# Mutations in a nanobody against a Thermus dinitrogenase cofactor biosynthesis domain protein

The target is the dinitrogenase iron-molybdenum cofactor biosynthesis domain-containing protein from Thermus.

Target sequence: MRIAIALAKGEDRVYPGPFGHAPRFAIYQVEGGEARLLEIRPNPYAALHGEGKHEKMRELLKDVDLKVGARFGHGGGLGAFPVAGRREVPPVGLKEVLALLLAQSTA

Starting nanobody: QVQLQESGGGLVQAGGSLRLSCAASGSSEPIDIMGWYRQAPGKLRELVAAISLGLRTKYADSVKGRFTISRDNAKNTVYLQMNSLKAEDTAVYYCNAEFLAIERARIYWGQGTQVTVSS

Computed backbone of the complex, before any changes:
């Protein structure tokens, strides 16, 4: 399973604002109690508003199965992401989020 | 690679005490967090207590003041002292070991030990 975690600028912490406004994403491959960082992906559309944002964000993250962030807005991505394809987490450190995600992914 | 061996579970009367132990083997690097989770029939697995390599602790609200987690870093062993046990504490208790690096995070689980609190 491939996940995208919304990251704050300049530190390894979840971005506290809306998912689509995050300056960057940490892309992880998650399997069997392990998370491996694949890349840090910049978000060139972080400041984009209005029409076209939804499609650009979908293209940017089309390889991602689950979107992880602190907030998911109605206006920032109206109809963009089904609830099953996203997960809210507190805006805490990246290590804490990884531990939380791995603990819940065990069968 | 990493293996967790739990011990100390069993049957105990309400108001009694138990001490759980979990020894980690097969690790060549320090374990960032060790902890205990529990799962009762029909319920989700929940955190009971966790302790970091630096000995910072975290407890579920339902066990604060009754349970104490401790850790022996030389033996890679975590302990859970459970006092004033209640029927609600009946569950399978799982030991957990977490290695947390940004590039690669991994967790390991024990097989679980049953704790049964009778009235």
């Amino acid at each position: 399973m491939r996940i995208a975690i919304a990251l704050a600028k300049g530190e390894d912490r979840v971005y506290p604002g809306p998912f689509g406004h995050a300056p960057r994403f940490a892309i992880y491959q998650v399997e069997g109690g392990e998370a491996r960082l694949l890349e840090i992906r910049p978000n060139p559309y972080a400041a984009l508003h209005g029409e076209g944002k939804h499609e650009k964000m979908r293209e940017l993250l089309k390889d991602v199965d689950l979107k992880v962030g602190a907030r998911f807005g109605h206006g920032g991505g109206l109809g963009a992401f089904p609830v099953a394809g996203r997960r809210e987490v507190p805006p805490v450190g990246l290590k804490e989020v990884l531990a939380l995600l791995l603990a819940q992914s065990t069968a | 690679q990493v293996q967790l061996q739990e011990s100390g579970g069993g049957l105990v009367q309400a108001g009694g005490s138990l001490r759980l132990s979990c020894a980690a083997s097969g690790s060549s690097e320090p374990i960032d967090i060790m902890g205990w989770y529990r799962q009762a029939p029909g319920k989700l697995r929940e955190l009971v207590a966790a302790i970091s390599l630096g000995l910072r602790t975290k407890y579920a609200d339902s066990v604060k003041g009754r349970f104490t987690i401790s850790r022996d870093n030389a033996k890679n062993t975590v302990y859970l002292q459970m006092n004033s046990l209640k029927a609600e504490d009946t569950a399978v208790y799982y030991c957990n070991a977490e290695f947390l690096a940004i590039e690669r995070a991994r967790i390991y689980w024990g097989q679980g030990t049953q704790v049964t609190v009778s009235s």

Every structure and every outcome below was computed by a structure prediction model, and no binding was measured. Residues are numbered sequentially along each chain shown.

1. The first step changed the binder's arginine 106 to histidine, and predicted affinity was much lower. Arg106 lies in CDR3, the nanobody's third hypervariable loop, where its side chain rested against Glu34 of the target. With histidine the model no longer placed the binder with confidence, so no new contacts can be read. A likely reason is charge: arginine is reliably positive beside the acidic Glu34, whereas histidine is mostly neutral at physiological pH. The starting design remained the incumbent.

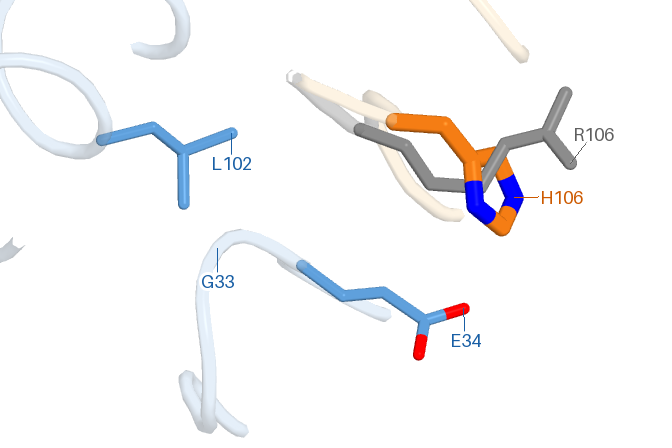
Arginine 106 to histidine, with the variant laid onto the earlier design's pose: the old side chain is gray, the new one orange, and the target's Gly33, Glu34 and Leu102 blue. Each close-up shows one of several predicted models, with close polar atoms joined by dashes; the description keeps to bonds found in a majority of the models.

2. Next came arginine 106 to phenylalanine, which ranked far lower than the incumbent. The starting point was the same, an arginine lying against the target's Glu34. Phenylalanine is large enough to fill space, but it is uncharged and greasy, and the model gave no trustworthy placement for the complex. The probable cost is the loss of a positive group next to an acidic one, which an aromatic ring cannot replace. Arg106 was kept.

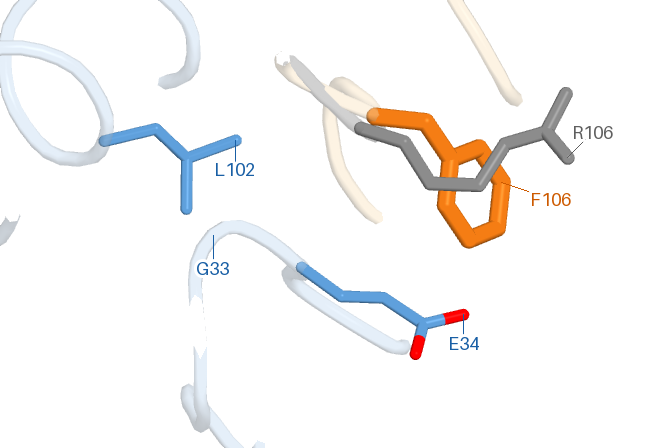
Arginine 106 to phenylalanine, laid onto the earlier design's pose, with Gly33, Glu34 and Leu102 of the target.

3. In this step alanine 101 became isoleucine, and the variant was far inferior by the score. Ala101, also in CDR3, had only marginal contact with Lys95 and Leu98 on the target. After the mutation the predicted binding pose was no longer reliable. Such slight contacts do not really explain so large a loss. One possibility is that a bulky, greasy side chain had too little around it to pack against. The incumbent was unchanged.

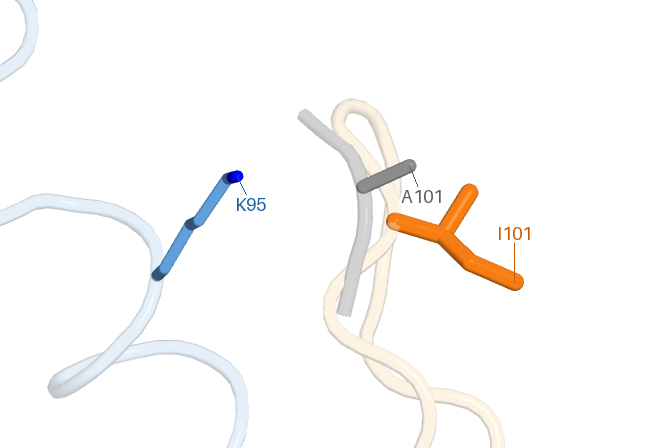
Alanine 101 to isoleucine, laid onto the earlier design's pose, with Lys95 of the target.

4. The mutation here was isoleucine 102 to leucine, and it brought a large predicted loss. Ile102 is a CDR3 residue whose side chain lay against Leu94 and Lys95 of the target, while its backbone formed a hydrogen bond to the target's Tyr28. With leucine, the model lost confidence in how the two proteins fit together. The two side chains are equally greasy and contain the same number of atoms, differing only in where they branch. The inference is that this contact depends on side-chain shape as well as on hydrophobicity. Ile102 stayed.

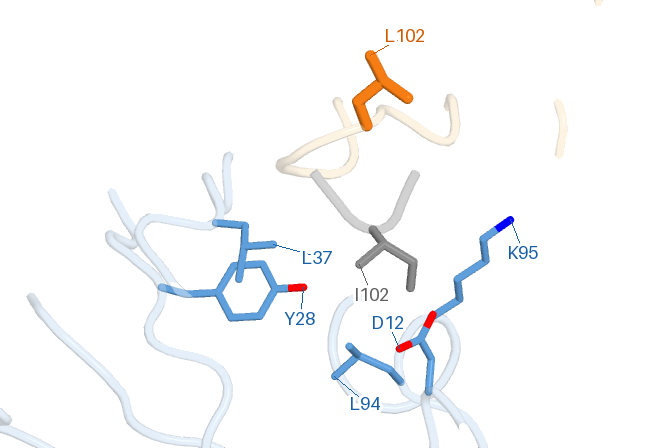
Isoleucine 102 to leucine, laid onto the earlier design's pose, with Asp12, Tyr28, Leu37, Leu94 and Lys95 of the target.

5. Alanine 105 was then changed to methionine, and predicted affinity fell sharply. Ala105, in the middle of the CDR3 contact, formed a backbone-to-backbone hydrogen bond with the target's Ala35 and touched Leu98 with its small side chain. No dependable pose came back for the methionine version. Methionine is greasy enough for a leucine neighbor but much longer than alanine, so a shortage of room is the likeliest explanation. The incumbent still carried alanine.

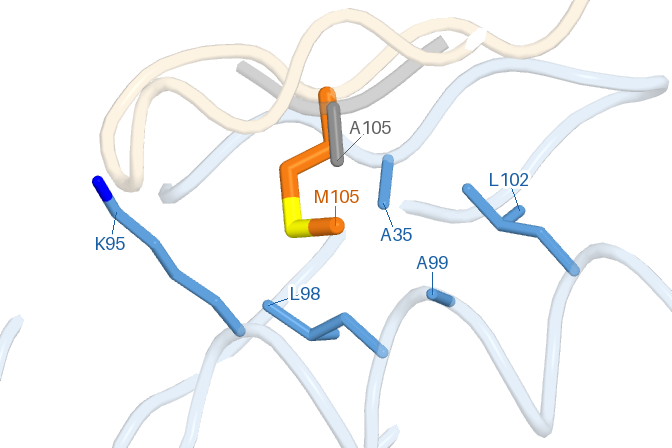
Alanine 105 to methionine, with Ala35, Lys95, Leu98, Ala99 and Leu102 of the target.

6. The same residue was tried as valine: alanine 105 to valine left the predicted affinity about level with the incumbent's. The backbone hydrogen bond with the target's Ala35 survived, as did the contact with Leu98, and the side chain now reached Leu102 too. Elsewhere, the binder's Leu100 lost its packing against Ala99. The gain and the loss may have roughly cancelled, since valine adds only a little greasy bulk. With no clear advantage, valine was not carried forward.

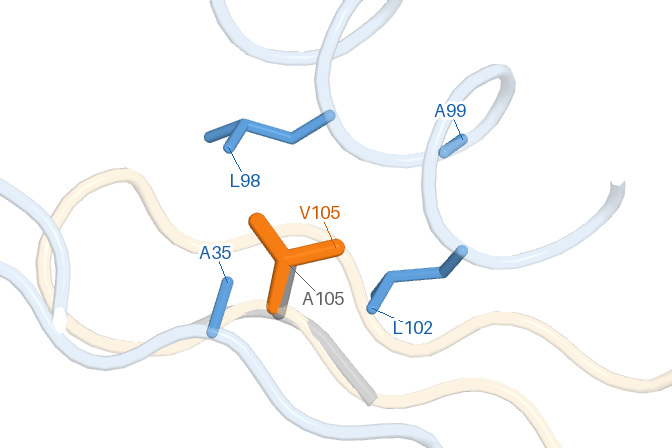
Alanine 105 to valine, with Ala35, Leu98, Ala99 and Leu102 of the target.

7. Glutamate 103 to proline was the next mutation, and the variant ranked far below the incumbent. Glu103, in CDR3, met the target through a backbone-to-backbone hydrogen bond with Leu37; no side-chain contact was listed. The proline version had no confidently predicted interface. Proline has a rigid ring and lacks the backbone hydrogen that other residues carry, so it probably suits a stretch of loop held by backbone bonding poorly. Glu103 was retained.

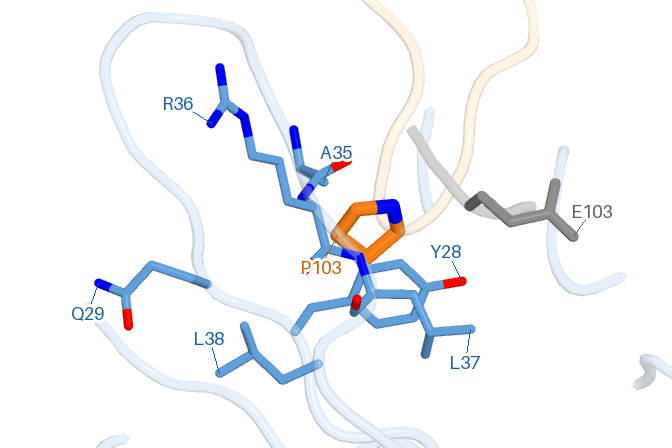
Glutamate 103 to proline, laid onto the earlier design's pose, with Tyr28, Gln29, Ala35, Arg36, Leu37 and Leu38 of the target.

8. This step took alanine 105 to tyrosine, and the modelled interface deteriorated badly. The alanine had been bonded through its backbone to the target's Ala35 and had rested on Leu98. Once tyrosine was in place, the model could not settle on a pose. Tyrosine brings a large aromatic ring to a position occupied by one of the smallest side chains, and crowding is again the simplest inference. Alanine remained in the incumbent.

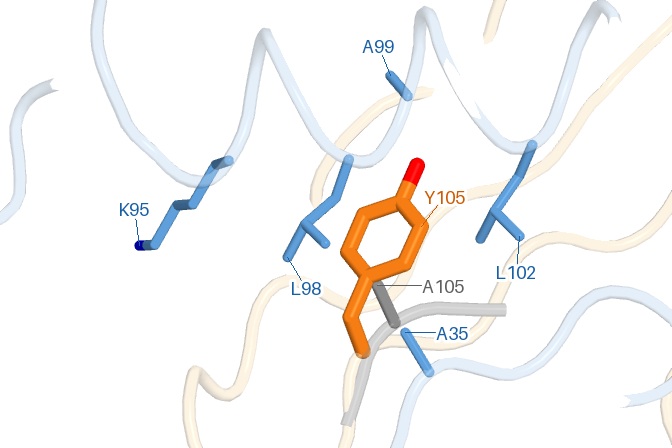
Alanine 105 to tyrosine, with Ala35, Lys95, Leu98, Ala99 and Leu102 of the target.

9. Here glutamate 103 became lysine, at the price of a much lower predicted affinity. The residue's recorded contact was the backbone-to-backbone hydrogen bond with the target's Leu37, which a lysine could in principle also make. Even so, confidence in the pose disappeared. The mutation reverses the side chain's charge from negative to positive, which is the likely source of trouble, although the contacts show no specific partner for either charge. The incumbent was still the starting design.

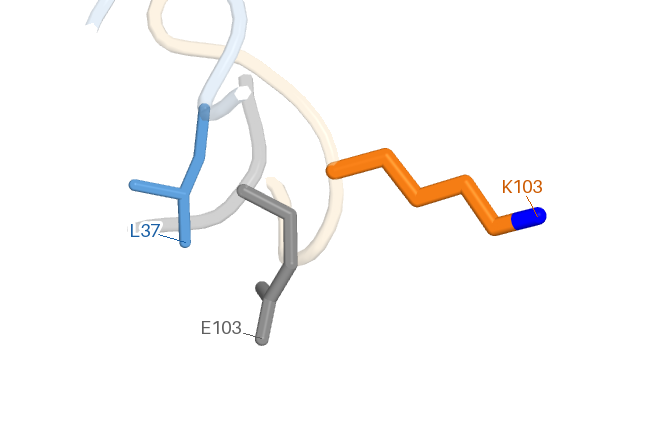
Glutamate 103 to lysine, laid onto the earlier design's pose, with Leu37 of the target.

10. Alanine 101 was changed to serine, and the variant was superior by the score, a plain predicted gain. Its contacts hardly moved: serine, like alanine before it, only grazed the target's Lys95 and Leu98. The contacts therefore do not account for the improvement. Serine is small and polar, which may suit a position that is not buried against the target, but that is no more than a suggestion. The design with Ser101 became the new incumbent.

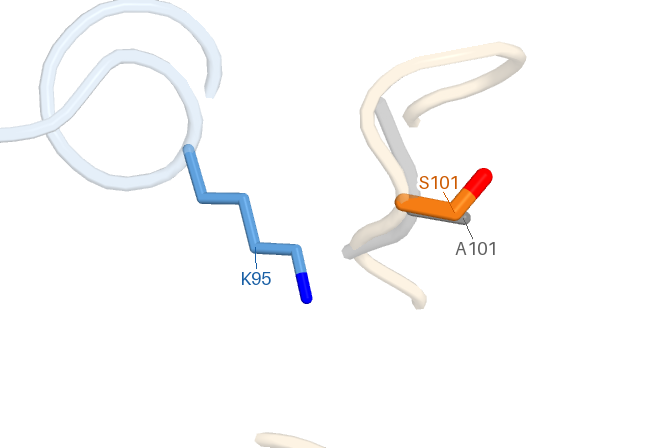
Alanine 101 to serine, with Lys95 of the target.

11. Working from the Ser101 design, this step replaced isoleucine 107 with tyrosine, and predicted affinity dropped steeply. Ile107, toward the end of CDR3, shared a backbone-to-backbone hydrogen bond with the target's Gly33 and packed its side chain on Leu102. No credible arrangement was predicted with tyrosine. Tyrosine is bulkier and carries a polar hydroxyl, so it was probably a poor substitute for a compact, wholly greasy side chain facing a leucine. Ile107 was kept.

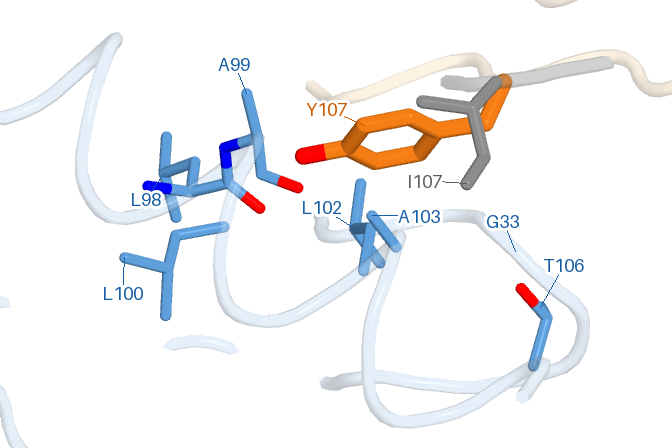
Isoleucine 107 to tyrosine, laid onto the earlier design's pose, with Gly33, Leu98, Ala99, Leu100, Leu102, Ala103 and Thr106 of the target.

12. Arginine 106 to glutamine followed, and the variant ranked far lower than the incumbent. Arg106 still lay along the target's Glu34 in the Ser101 design. Glutamine is polar and fairly long but has no charge, and the predicted complex again lost its definition. Like histidine and phenylalanine before it, glutamine took away a dependable positive charge beside an acidic residue, which remains the most economical explanation. The arginine stayed.

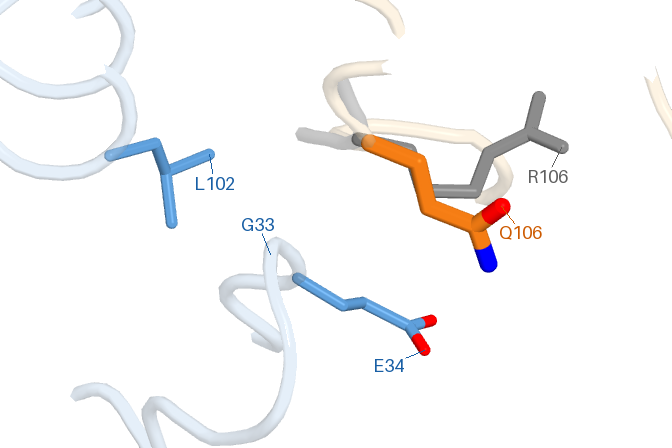
Arginine 106 to glutamine, laid onto the earlier design's pose, with Gly33, Glu34 and Leu102 of the target.

13. With glutamate 103 to glutamine, the score was essentially unchanged. The backbone-to-backbone hydrogen bond with the target's Leu37 was there before and after, and no side-chain contact appeared or vanished. Glutamine is close to glutamate in size and lacks only its charge, so the negative charge itself seems to have contributed little. A tie was no reason to replace the incumbent, which kept Glu103.

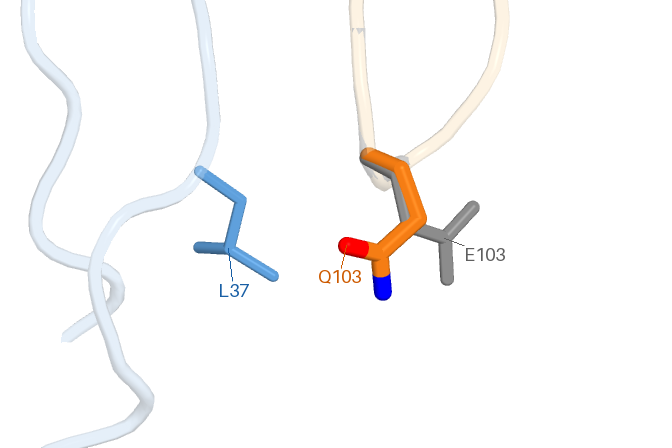
Glutamate 103 to glutamine, with Leu37 of the target.

14. Glutamate 98, near the start of CDR3, was changed to methionine, and the predicted affinity was higher by a clear margin. The glutamate had made only fleeting contact with the target's Ala99, whereas the methionine packed against it. The binder's Ile107 also gained packing on Gly33. A flexible, greasy side chain is better matched than a charged one to a small hydrophobic neighbor, which plausibly accounts for part of the gain. The design with Ser101 and Met98 became the incumbent.

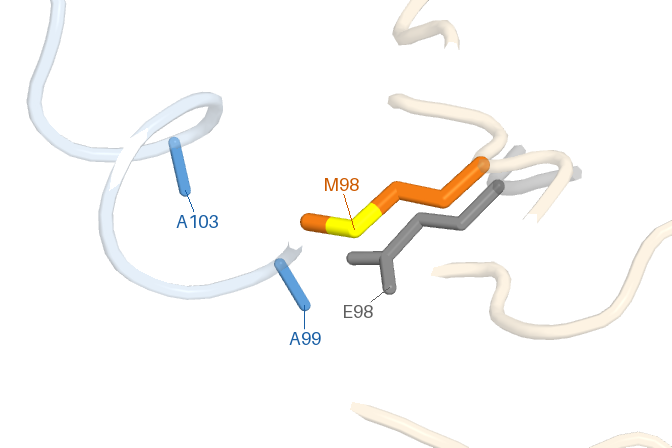
Glutamate 98 to methionine, with Ala99 and Ala103 of the target.

15. Serine 101 was next changed to arginine, and the result was about even with the incumbent. Despite its length, the arginine did little more than brush the target's Lys95 and Leu98, much as the serine had. Met98 of the binder picked up packing on Ala103, yet no overall benefit was predicted. Arginine and Lys95 are both positive, so there was little reason to expect a favorable new contact between them. Ser101 was carried on.

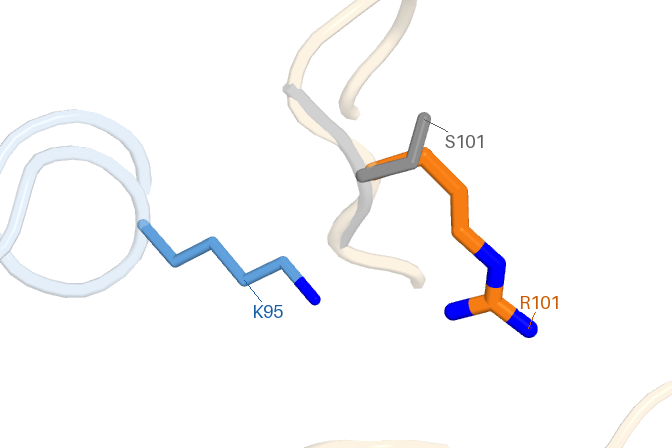
Serine 101 to arginine, with Lys95 of the target.

16. In this step isoleucine 33 became arginine, and the variant ranked level with the incumbent. Ile33 belongs to CDR1, the first hypervariable loop, and had touched the target's Ala99 only lightly. The arginine formed a salt bridge with the target's Glu96, a sensible pairing of opposite charges. Meanwhile the binder's Arg104 came close to the target's Arg36, a like-charge approach that may have offset some of the benefit. The incumbent kept Ile33.

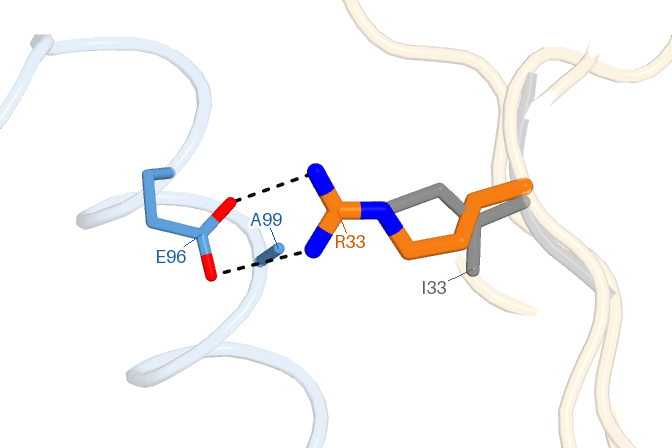
Isoleucine 33 to arginine, with Glu96 and Ala99 of the target.

17. Alanine 105 to isoleucine was then tried, and it proved far inferior by the score. This time the pose itself held: the backbone hydrogen bond with the target's Ala35 remained, and the side chain packed on Ala35, Leu98 and Leu102, where alanine had touched only Leu98. More contact thus came with a much poorer prediction, which the contact list alone cannot explain. The added bulk may have been accommodated only under strain. The incumbent stood.

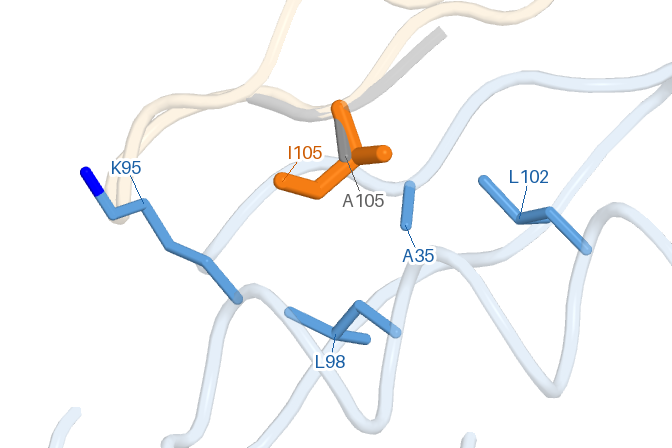
Alanine 105 to isoleucine, with Ala35, Lys95, Leu98 and Leu102 of the target.

The overall best was therefore the design from step 14, which differs from the start by alanine 101 to serine and glutamate 98 to methionine. It ranked far higher than the starting nanobody, and its interface was predicted with confidence.

Final design: QVQLQESGGGLVQAGGSLRLSCAASGSSEPIDIMGWYRQAPGKLRELVAAISLGLRTKYADSVKGRFTISRDNAKNTVYLQMNSLKAEDTAVYYCNAMFLSIERARIYWGQGTQVTVSS

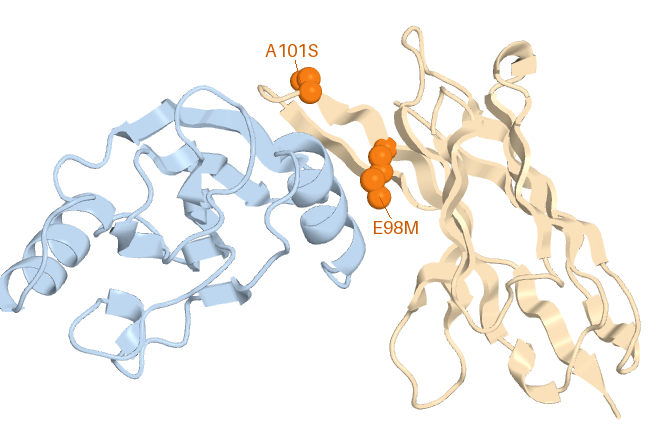
The whole final complex, with the target in pale blue, the binder in pale orange, and the side chains that differ from the start as orange spheres.

What this target wants, as far as the predictions go, is a CDR3 that lies between one of its strands and a nearby helix. Along the strand side, backbone hydrogen bonds from binder residues 103, 105 and 107 pair with Leu37, Ala35 and Gly33. The predictions favor leaving that backbone free to bond, which argues against proline at 103. Glutamate and glutamine served equally well there, while lysine did not.

Position 105 favors a small side chain. Alanine and valine were equivalent, whereas methionine, tyrosine and isoleucine were all much worse, even though isoleucine gained contacts. Positions 102 and 107 face greasy parts of the target, and isoleucine was the best residue tried at each; leucine at 102 and tyrosine at 107 were strongly disfavored.

Charge matters most clearly beside Glu34. Arginine is favored at 106, where histidine, phenylalanine and glutamine all failed in the model. Arg104 forms a salt bridge with the same glutamate, though it was never varied. At 98, a flexible greasy side chain that can rest on Ala99 is preferred to glutamate.

Position 101 is less well explained. Serine was favored over alanine, arginine matched serine, and isoleucine was poor, so a polar residue looks safer than a bulky greasy one. At position 33, an added salt bridge to Glu96 brought no predicted gain. The broader lesson is that a new contact is worth having only if the rest of the interface can accommodate it.